User: The target is a bacterial protein annotated as containing a HicB-like antitoxin domain, and the binder is a nanobody.

Target sequence: MQSVDDLQKKNKPQLISVVVENNQDGYLARIPGIQGAFAEGDTPQDAIFNCIDVLKIIIDYKKEQNKPLNLETIELSDDSCLTFAIPIQI

Starting nanobody: QLQLVESGGGLVQAGGSLRLSCTASGSSWAMGWFRQGPGKEREFVAVILSNERSMYYVDSVKGRFTISRDNAKNTLYLQMNSLKSEDTAVYYCAAILYGGGGFDYWGKGTRVTVSS

Here is the predicted structure of the unmutated complex.
């Protein structure tokens, strides 16, 4: 009953953009394209993960309401390579 | 079972302000406000995480409403400024427990009426 395309899409990860800014009190994270969502943390990693938690609540609510999620993402291919810049204290 | 009790609703003129409160009987990972206007479906308004600094607002209230929480008091707030007639609704407090899957706990609501 499910198409092959549906099964393949369920298995492919999606990328979103998260912007992190340093301020005097820590770090602020927001998601371009989702106006009104933001999170703070004491490290860049905490701000990002808190922002993802906010996003997951929005996603879960939209799914329960059968409403579309208007969020631009980039689907990863099998050949994709991900590079991360991780701040460290030296 | 988590109990949620809203307060602070009332009658206010357009352009005015109100502050809603919601007292919870225990802690929660996320707390939020929903509202249901006359003849409308219940809609999401805002949510705040337990770190008190991570939140989301629906576009129609951004810049006018401020969600906050005081974890020591297990209390959620909604500061509503620049109120419009479209904000007339019953406002509901809701919560997600740690390890929970969704907004499973709800208050009975508090009525806000914005007159012109």
């Amino acid at each position: 009953m499910q198409s092959v395309d549906d099964l393949q899409k369920k298995n492919k990860p999606q990328l979103i953009s998260v912007v992190v800014e340093n301020n005097q009190d820590g770090y602020l994270a927001r998601i371009p394209g989702i106006q009104g969502a933001f999170a703070e943390g004491d490290t860049p990693q905490d701000a990002i993960f808190n922002c993802i938690d906010v996003l997951k609540i929005i996603i879960d609510y939209k799914k329960e309401q059968n409403k579309p999620l208007n969020l631009e993402t980039i689907e990863l291919s099998d050949d994709s390579c991900l590079t991360f810049a991780i701040p460290i204290q030296i | 079972q988590l109990q949620l009790v809203e307060s602070g609703g009332g009658l206010v003129q357009a352009g005015g302000s109100l502050r809603l409160s919601c007292t919870a009987s225990g802690s929660s990972w996320a707390m939020g406000w929903f509202r249901q206007g006359p003849g409308k479906e219940r809609e999401f308004v805002a949510v705040i995480l337990s770190n008190e600094r991570s939140m989301y607002y629906v576009d129609s209230v951004k810049g006018r409403f401020t969600i906050s929480r005081d974890n020591a008091k297990n209390t959620l707030y909604l500061q509503m400024n620049s109120l419009k007639s479209e904000d007339t609704a019953v406002y509901y407090c809701a919560a997600i427990l740690y390890g929970g899957g969704g907004f499973d706990y709800w208050g009975k609501g508090t009525r806000v009426t914005v007159s012109s």

Where do they meet?

Advisor: Every structure and binding effect described here is computed, not measured. Numbering is sequential along each chain, with no antibody scheme.

Binder R53, M55 and Y57, in and just after CDR2, form backbone hydrogen bonds with target E40, F38 and G36, along a strand and its adjoining loop. Alongside runs a target helix bearing D53, V54, I57, I58 and Y61, covered by binder W29, F34, F44, V47, L49, Y56, I96 and F103. Each design adds a mutation to the incumbent, the best design so far, and is compared with it.

User: What does R53N do in CDR2?

Advisor: It is expected to hurt badly. Besides its backbone bond, binder R53 lies against target E40 and forms salt bridges with E40 and D42. With asparagine, the nanobody cannot be placed reliably. A short, neutral side chain probably suits this acidic patch poorly.

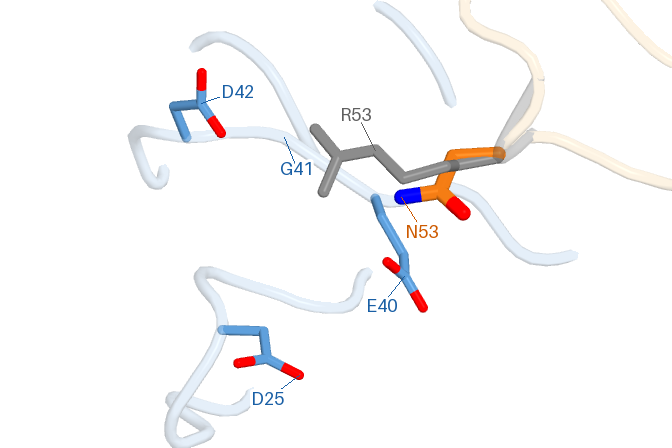
R53N laid onto the earlier pose, with the old side chain gray, the new one orange, and target D25, E40, G41 and D42 blue. Dashes in these pictures mark polar contacts in a single prediction; the text counts only contacts that most of the models share.

User: And S54W, next door?

Advisor: Predicted affinity is far lower. Binder S54 sits against target A39, within the paired stretch of backbone. The tryptophan design has no dependable pose, plausibly because the large ring cannot fit there.

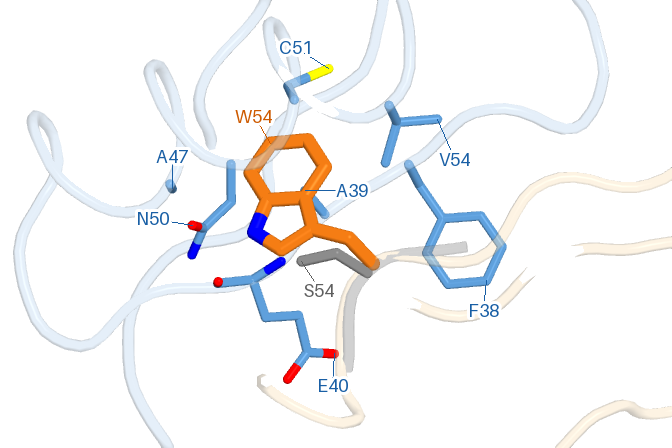
S54W laid onto the earlier pose, near target F38, A39, N50 and V54.

User: How does G99R in CDR3 fare?

Advisor: The modelled interaction gets stronger, and this design becomes the incumbent. Glycine has no consistent contact, whereas arginine rests against target D53 and forms a salt bridge with it. The gain likely comes from giving this acidic helix residue a positive partner.

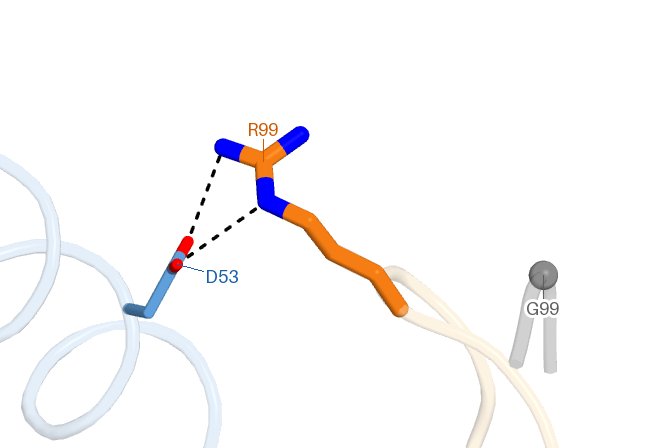
G99R beside target D53, with the old binder laid onto the new pose.

User: With R99 carried forward, what about S54L?

Advisor: It comes out far behind in the prediction. In the incumbent, binder S54 touches target A39 and hydrogen-bonds to the backbone of E40. Leucine yields no trustworthy pose. It lacks the hydroxyl and, like tryptophan, may crowd the strands apart.

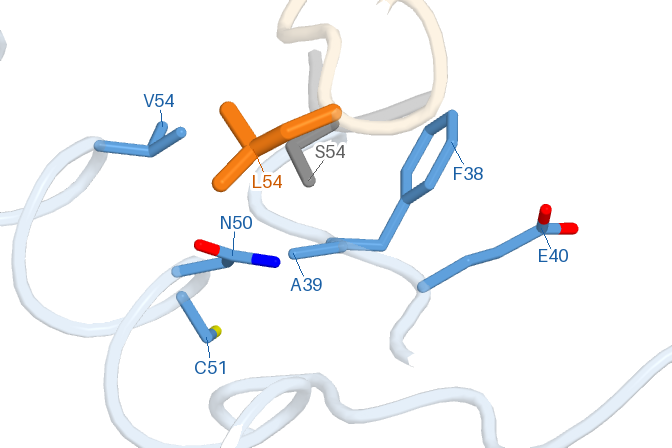
S54L among target F38, A39, E40, N50 and V54.

User: And S54G?

Advisor: This is a better predicted binder, so the incumbent now carries G99R and S54G. Glycine gives up serine's hydrogen bond and only grazes target F38, A39 and V54.

Other contacts shift too. Binder L49 gains packing against target D53, and binder N51 moves its hydrogen bond from the target's E40 backbone to N50. Binder R53 loses its salt bridge to target E40, while binder R99 stops packing against target D53 but keeps that salt bridge. Removing the side chain may let CDR2 settle more comfortably between strand and helix, though no single contact can take the credit.

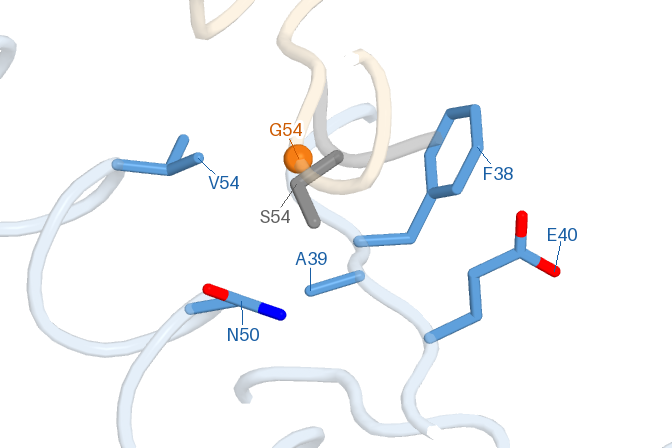
S54G with target F38, A39, E40, N50 and V54.

User: What happens with L49I, at the start of CDR2?

Advisor: Predicted affinity is about the same, and the incumbent stays. Leucine lies against target N50, D53 and V54. Isoleucine, which branches closer to the backbone, keeps only N50, while binder R53 picks up target G41. The lost helix packing seems either minor or offset.

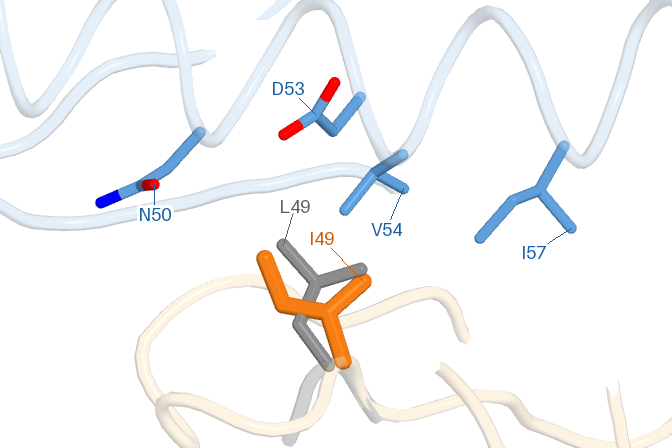
L49I facing target N50, D53, V54 and I57.

User: What about W29F in CDR1?

Advisor: It comes out level in the prediction, so W29 remains. Both rings cover target D53 and I57, suggesting that a smaller aromatic offers enough surface for this part of the helix.

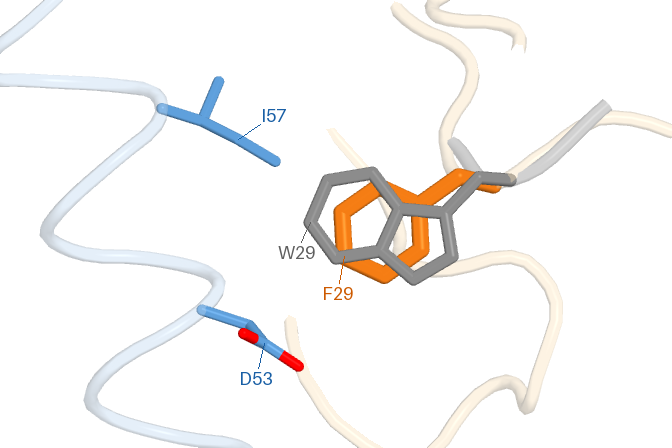
W29F against target D53 and I57.

User: How does E52N in CDR2 compare?

Advisor: It is expected neither to help nor to hurt, and is not kept. Glutamate and asparagine both just brush target E40. Removing a negative charge near an acidic patch can be useful, but this side chain is probably too peripheral to matter.

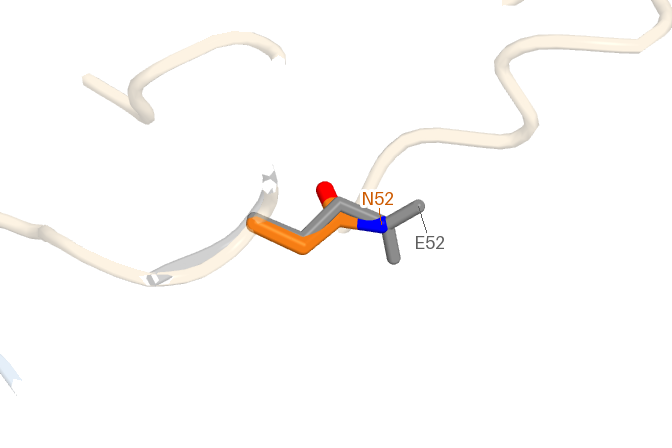
E52N, with no target residue close enough to be drawn.

User: And F103M in CDR3?

Advisor: The modelled interaction is essentially unchanged, and F103 stays. Phenylalanine presses against target I57, which methionine hardly reaches. Binder W29, V47 and I96 also cover that isoleucine, which may make the ring dispensable.

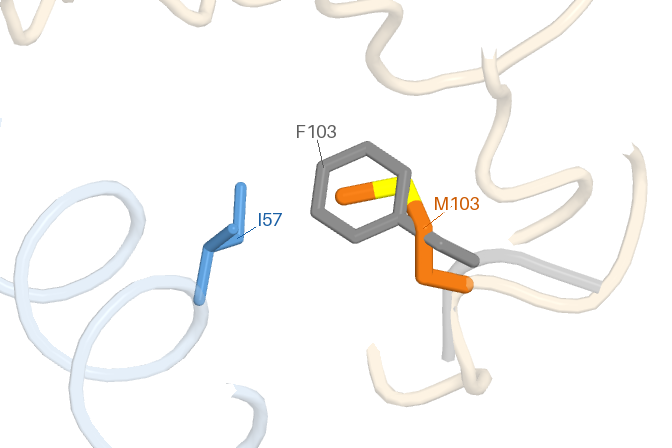
F103M near target I57.

User: What does M55V do?

Advisor: It ties with the incumbent in the prediction and is not adopted. Like methionine, valine lies against target F38 and keeps the backbone hydrogen bond with it. That bond needs no particular side chain, and valine is generally comfortable in a strand.

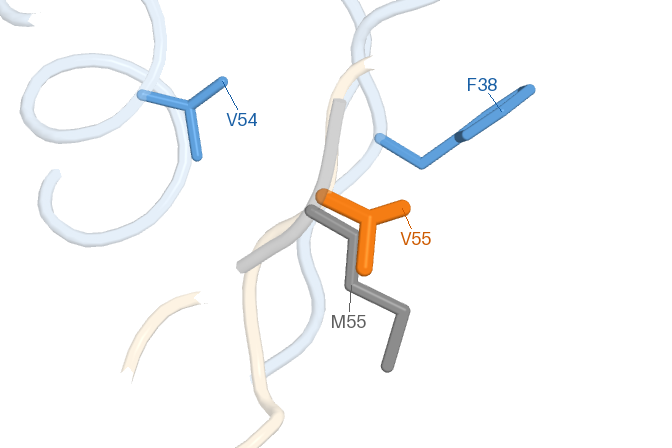
M55V with target F38 and V54.

User: Back in CDR1, how does W29Y fare?

Advisor: Predicted affinity holds about steady, leaving the incumbent in place. Tyrosine preserves the packing against target D53 and I57 and adds a hydrogen bond to D53, while binder V47 loses contact with target I57. These changes may cancel, or the new bond may be worth little in competition with water.

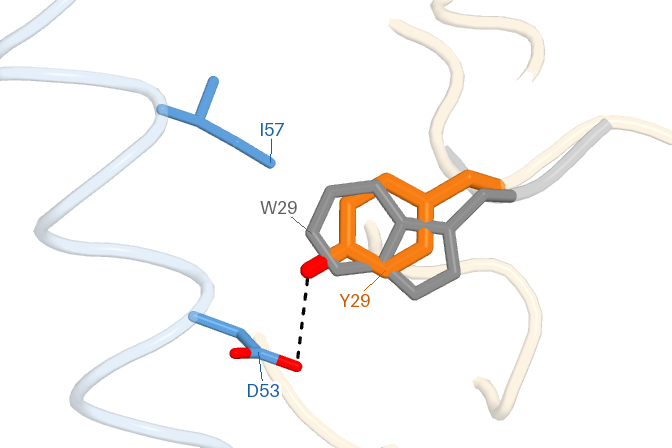
W29Y beside target D53 and I57.

User: What about G102R in CDR3?

Advisor: It is a comparable predicted binder and is not carried forward. Glycine has no lasting contact, and arginine reaches target E64 to form a salt bridge. The contacts do not explain why this brings no gain when the bridge from binder R99 seems to.

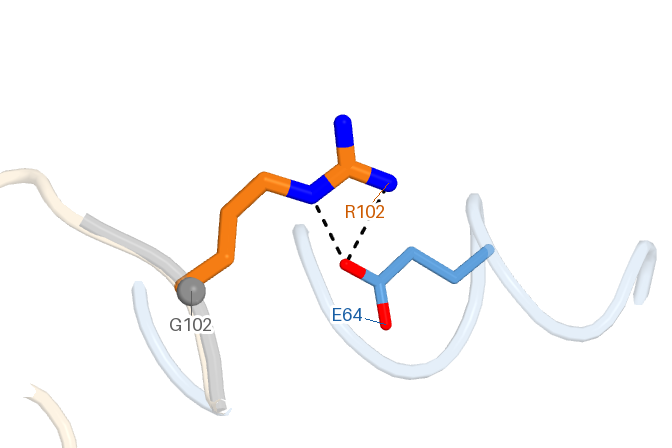
G102R with target E64.

User: What happens with G54F in CDR2?

Advisor: The modelled interaction gets much weaker. Binder G54 only skims target F38, A39 and V54, but that apparently does not signal a cavity to fill, since phenylalanine leaves the nanobody without a reliable pose. Together with tryptophan and leucine, it points to a tight size limit.

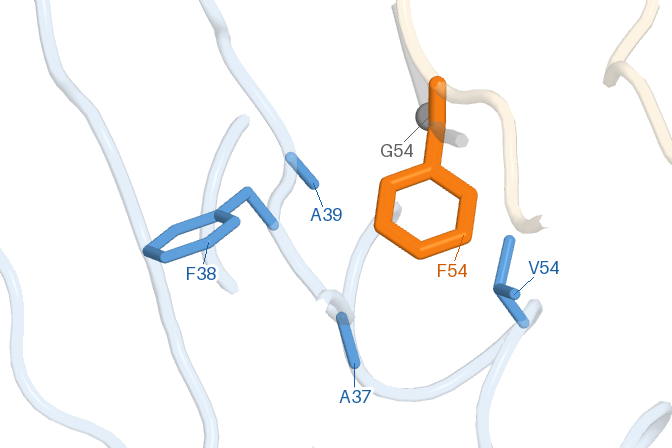
G54F among target A37, F38, A39 and V54.

User: And R53S?

Advisor: This is a poorer predicted binder. Serine keeps the backbone bond to target E40 but loses arginine's packing there and its salt bridge with target D42. It instead touches and hydrogen-bonds to target N50, while binder N51 loses its own bond to that residue. As with asparagine, a short neutral side chain seems a poor match for the acidic end of the strand.

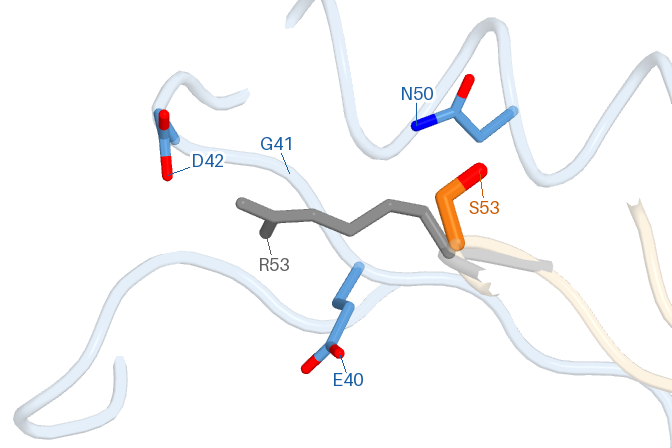
R53S with target E40, G41, D42 and N50.

User: How does Y56R, just after CDR2, compare?

Advisor: It falls behind in the prediction. Tyrosine nestles against target I34, G36, A37 and I58, where loop, strand and helix meet. Arginine keeps most of these, exchanging G36 for target V54, and binder K62 gains contact with target Q35. The surface is largely nonpolar, so the likely cost is putting a flexible, charged group where an aromatic ring fits.

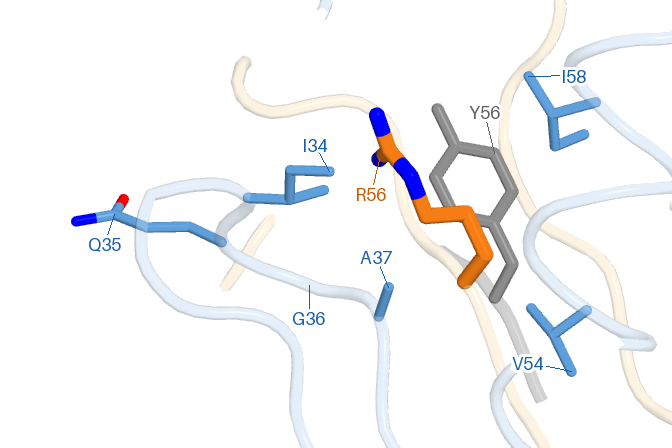
Y56R among target I34, G36, A37, V54 and I58.

User: What does R53K do?

Advisor: Predicted affinity barely moves, and R53 stays. Lysine retains the backbone bond and packing with target E40 and adds contact with target N50, but lacks the salt bridge to D42. Set beside serine and asparagine, this suggests that a long, positive side chain matters more than that particular bridge, although length and charge are not tested separately.

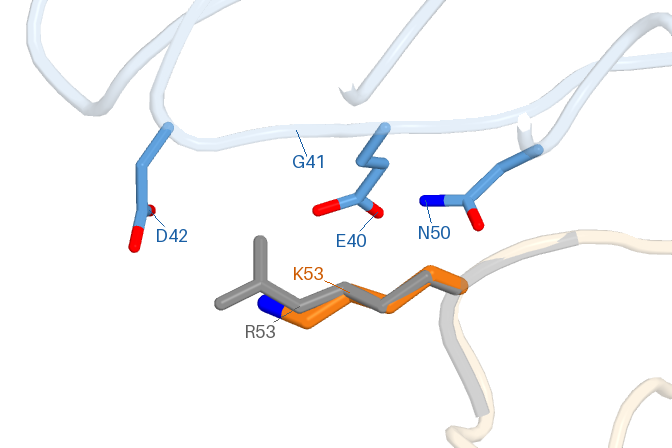
R53K near target E40, G41, D42 and N50.

User: And L49T?

Advisor: The modelled interaction is about as strong as before, so the incumbent stands. Leucine's packing against target N50, D53 and V54 gives way to faint contact with V54 and I57, and binder Y56 loses target I34. As with isoleucine, reduced packing here appears to cost little, for reasons the contacts leave unclear.

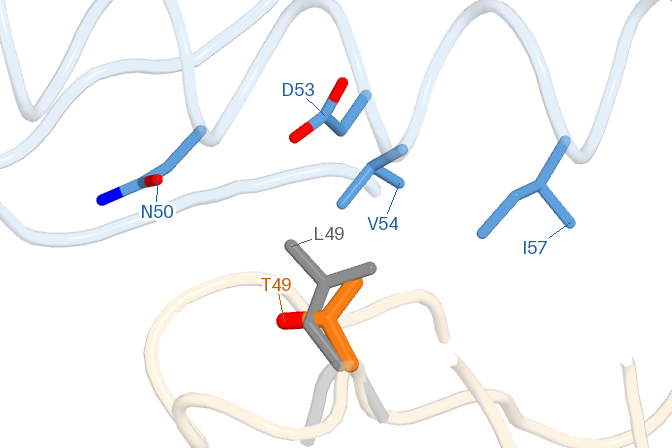
L49T facing target N50, D53, V54 and I57.

User: Which design is best overall?

Advisor: The one carrying S54G and G99R. Its predicted affinity is far higher than that of the start, with moderate confidence in the modelled interface.

Final nanobody: QLQLVESGGGLVQAGGSLRLSCTASGSSWAMGWFRQGPGKEREFVAVILSNERGMYYVDSVKGRFTISRDNAKNTLYLQMNSLKSEDTAVYYCAAILYRGGGFDYWGKGTRVTVSS

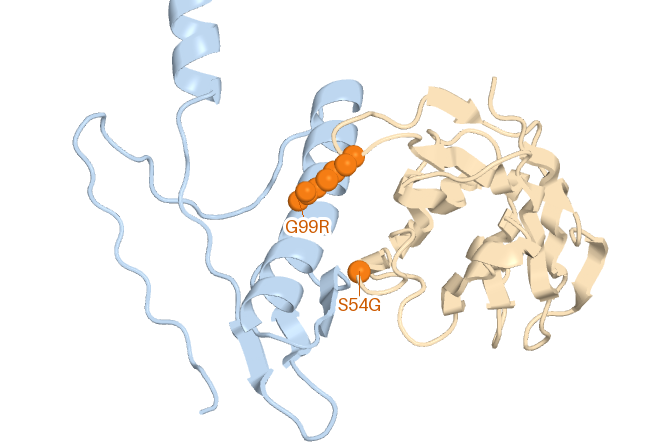
The final complex, with the target pale blue, the binder pale orange, and the S54G and G99R positions as orange spheres.

User: What does this target want from a binder?

Advisor: The predictions favor backbone pairing from binder positions 53, 55 and 57 to target E40, F38 and G36, alongside hydrophobic cover for target I57 and Y61. On the binder, they favor arginine or lysine at 53 by the acidic patch, glycine at 54, tyrosine at 56 against the nonpolar surface, and arginine at 99 to meet target D53.

They tolerate other aromatics at binder position 29 and the substitutions tried at 49, 52, 55, 102 and 103, without clear gain. They disfavor bulky residues at 54, short neutral ones at 53, and arginine in place of the ring at 56.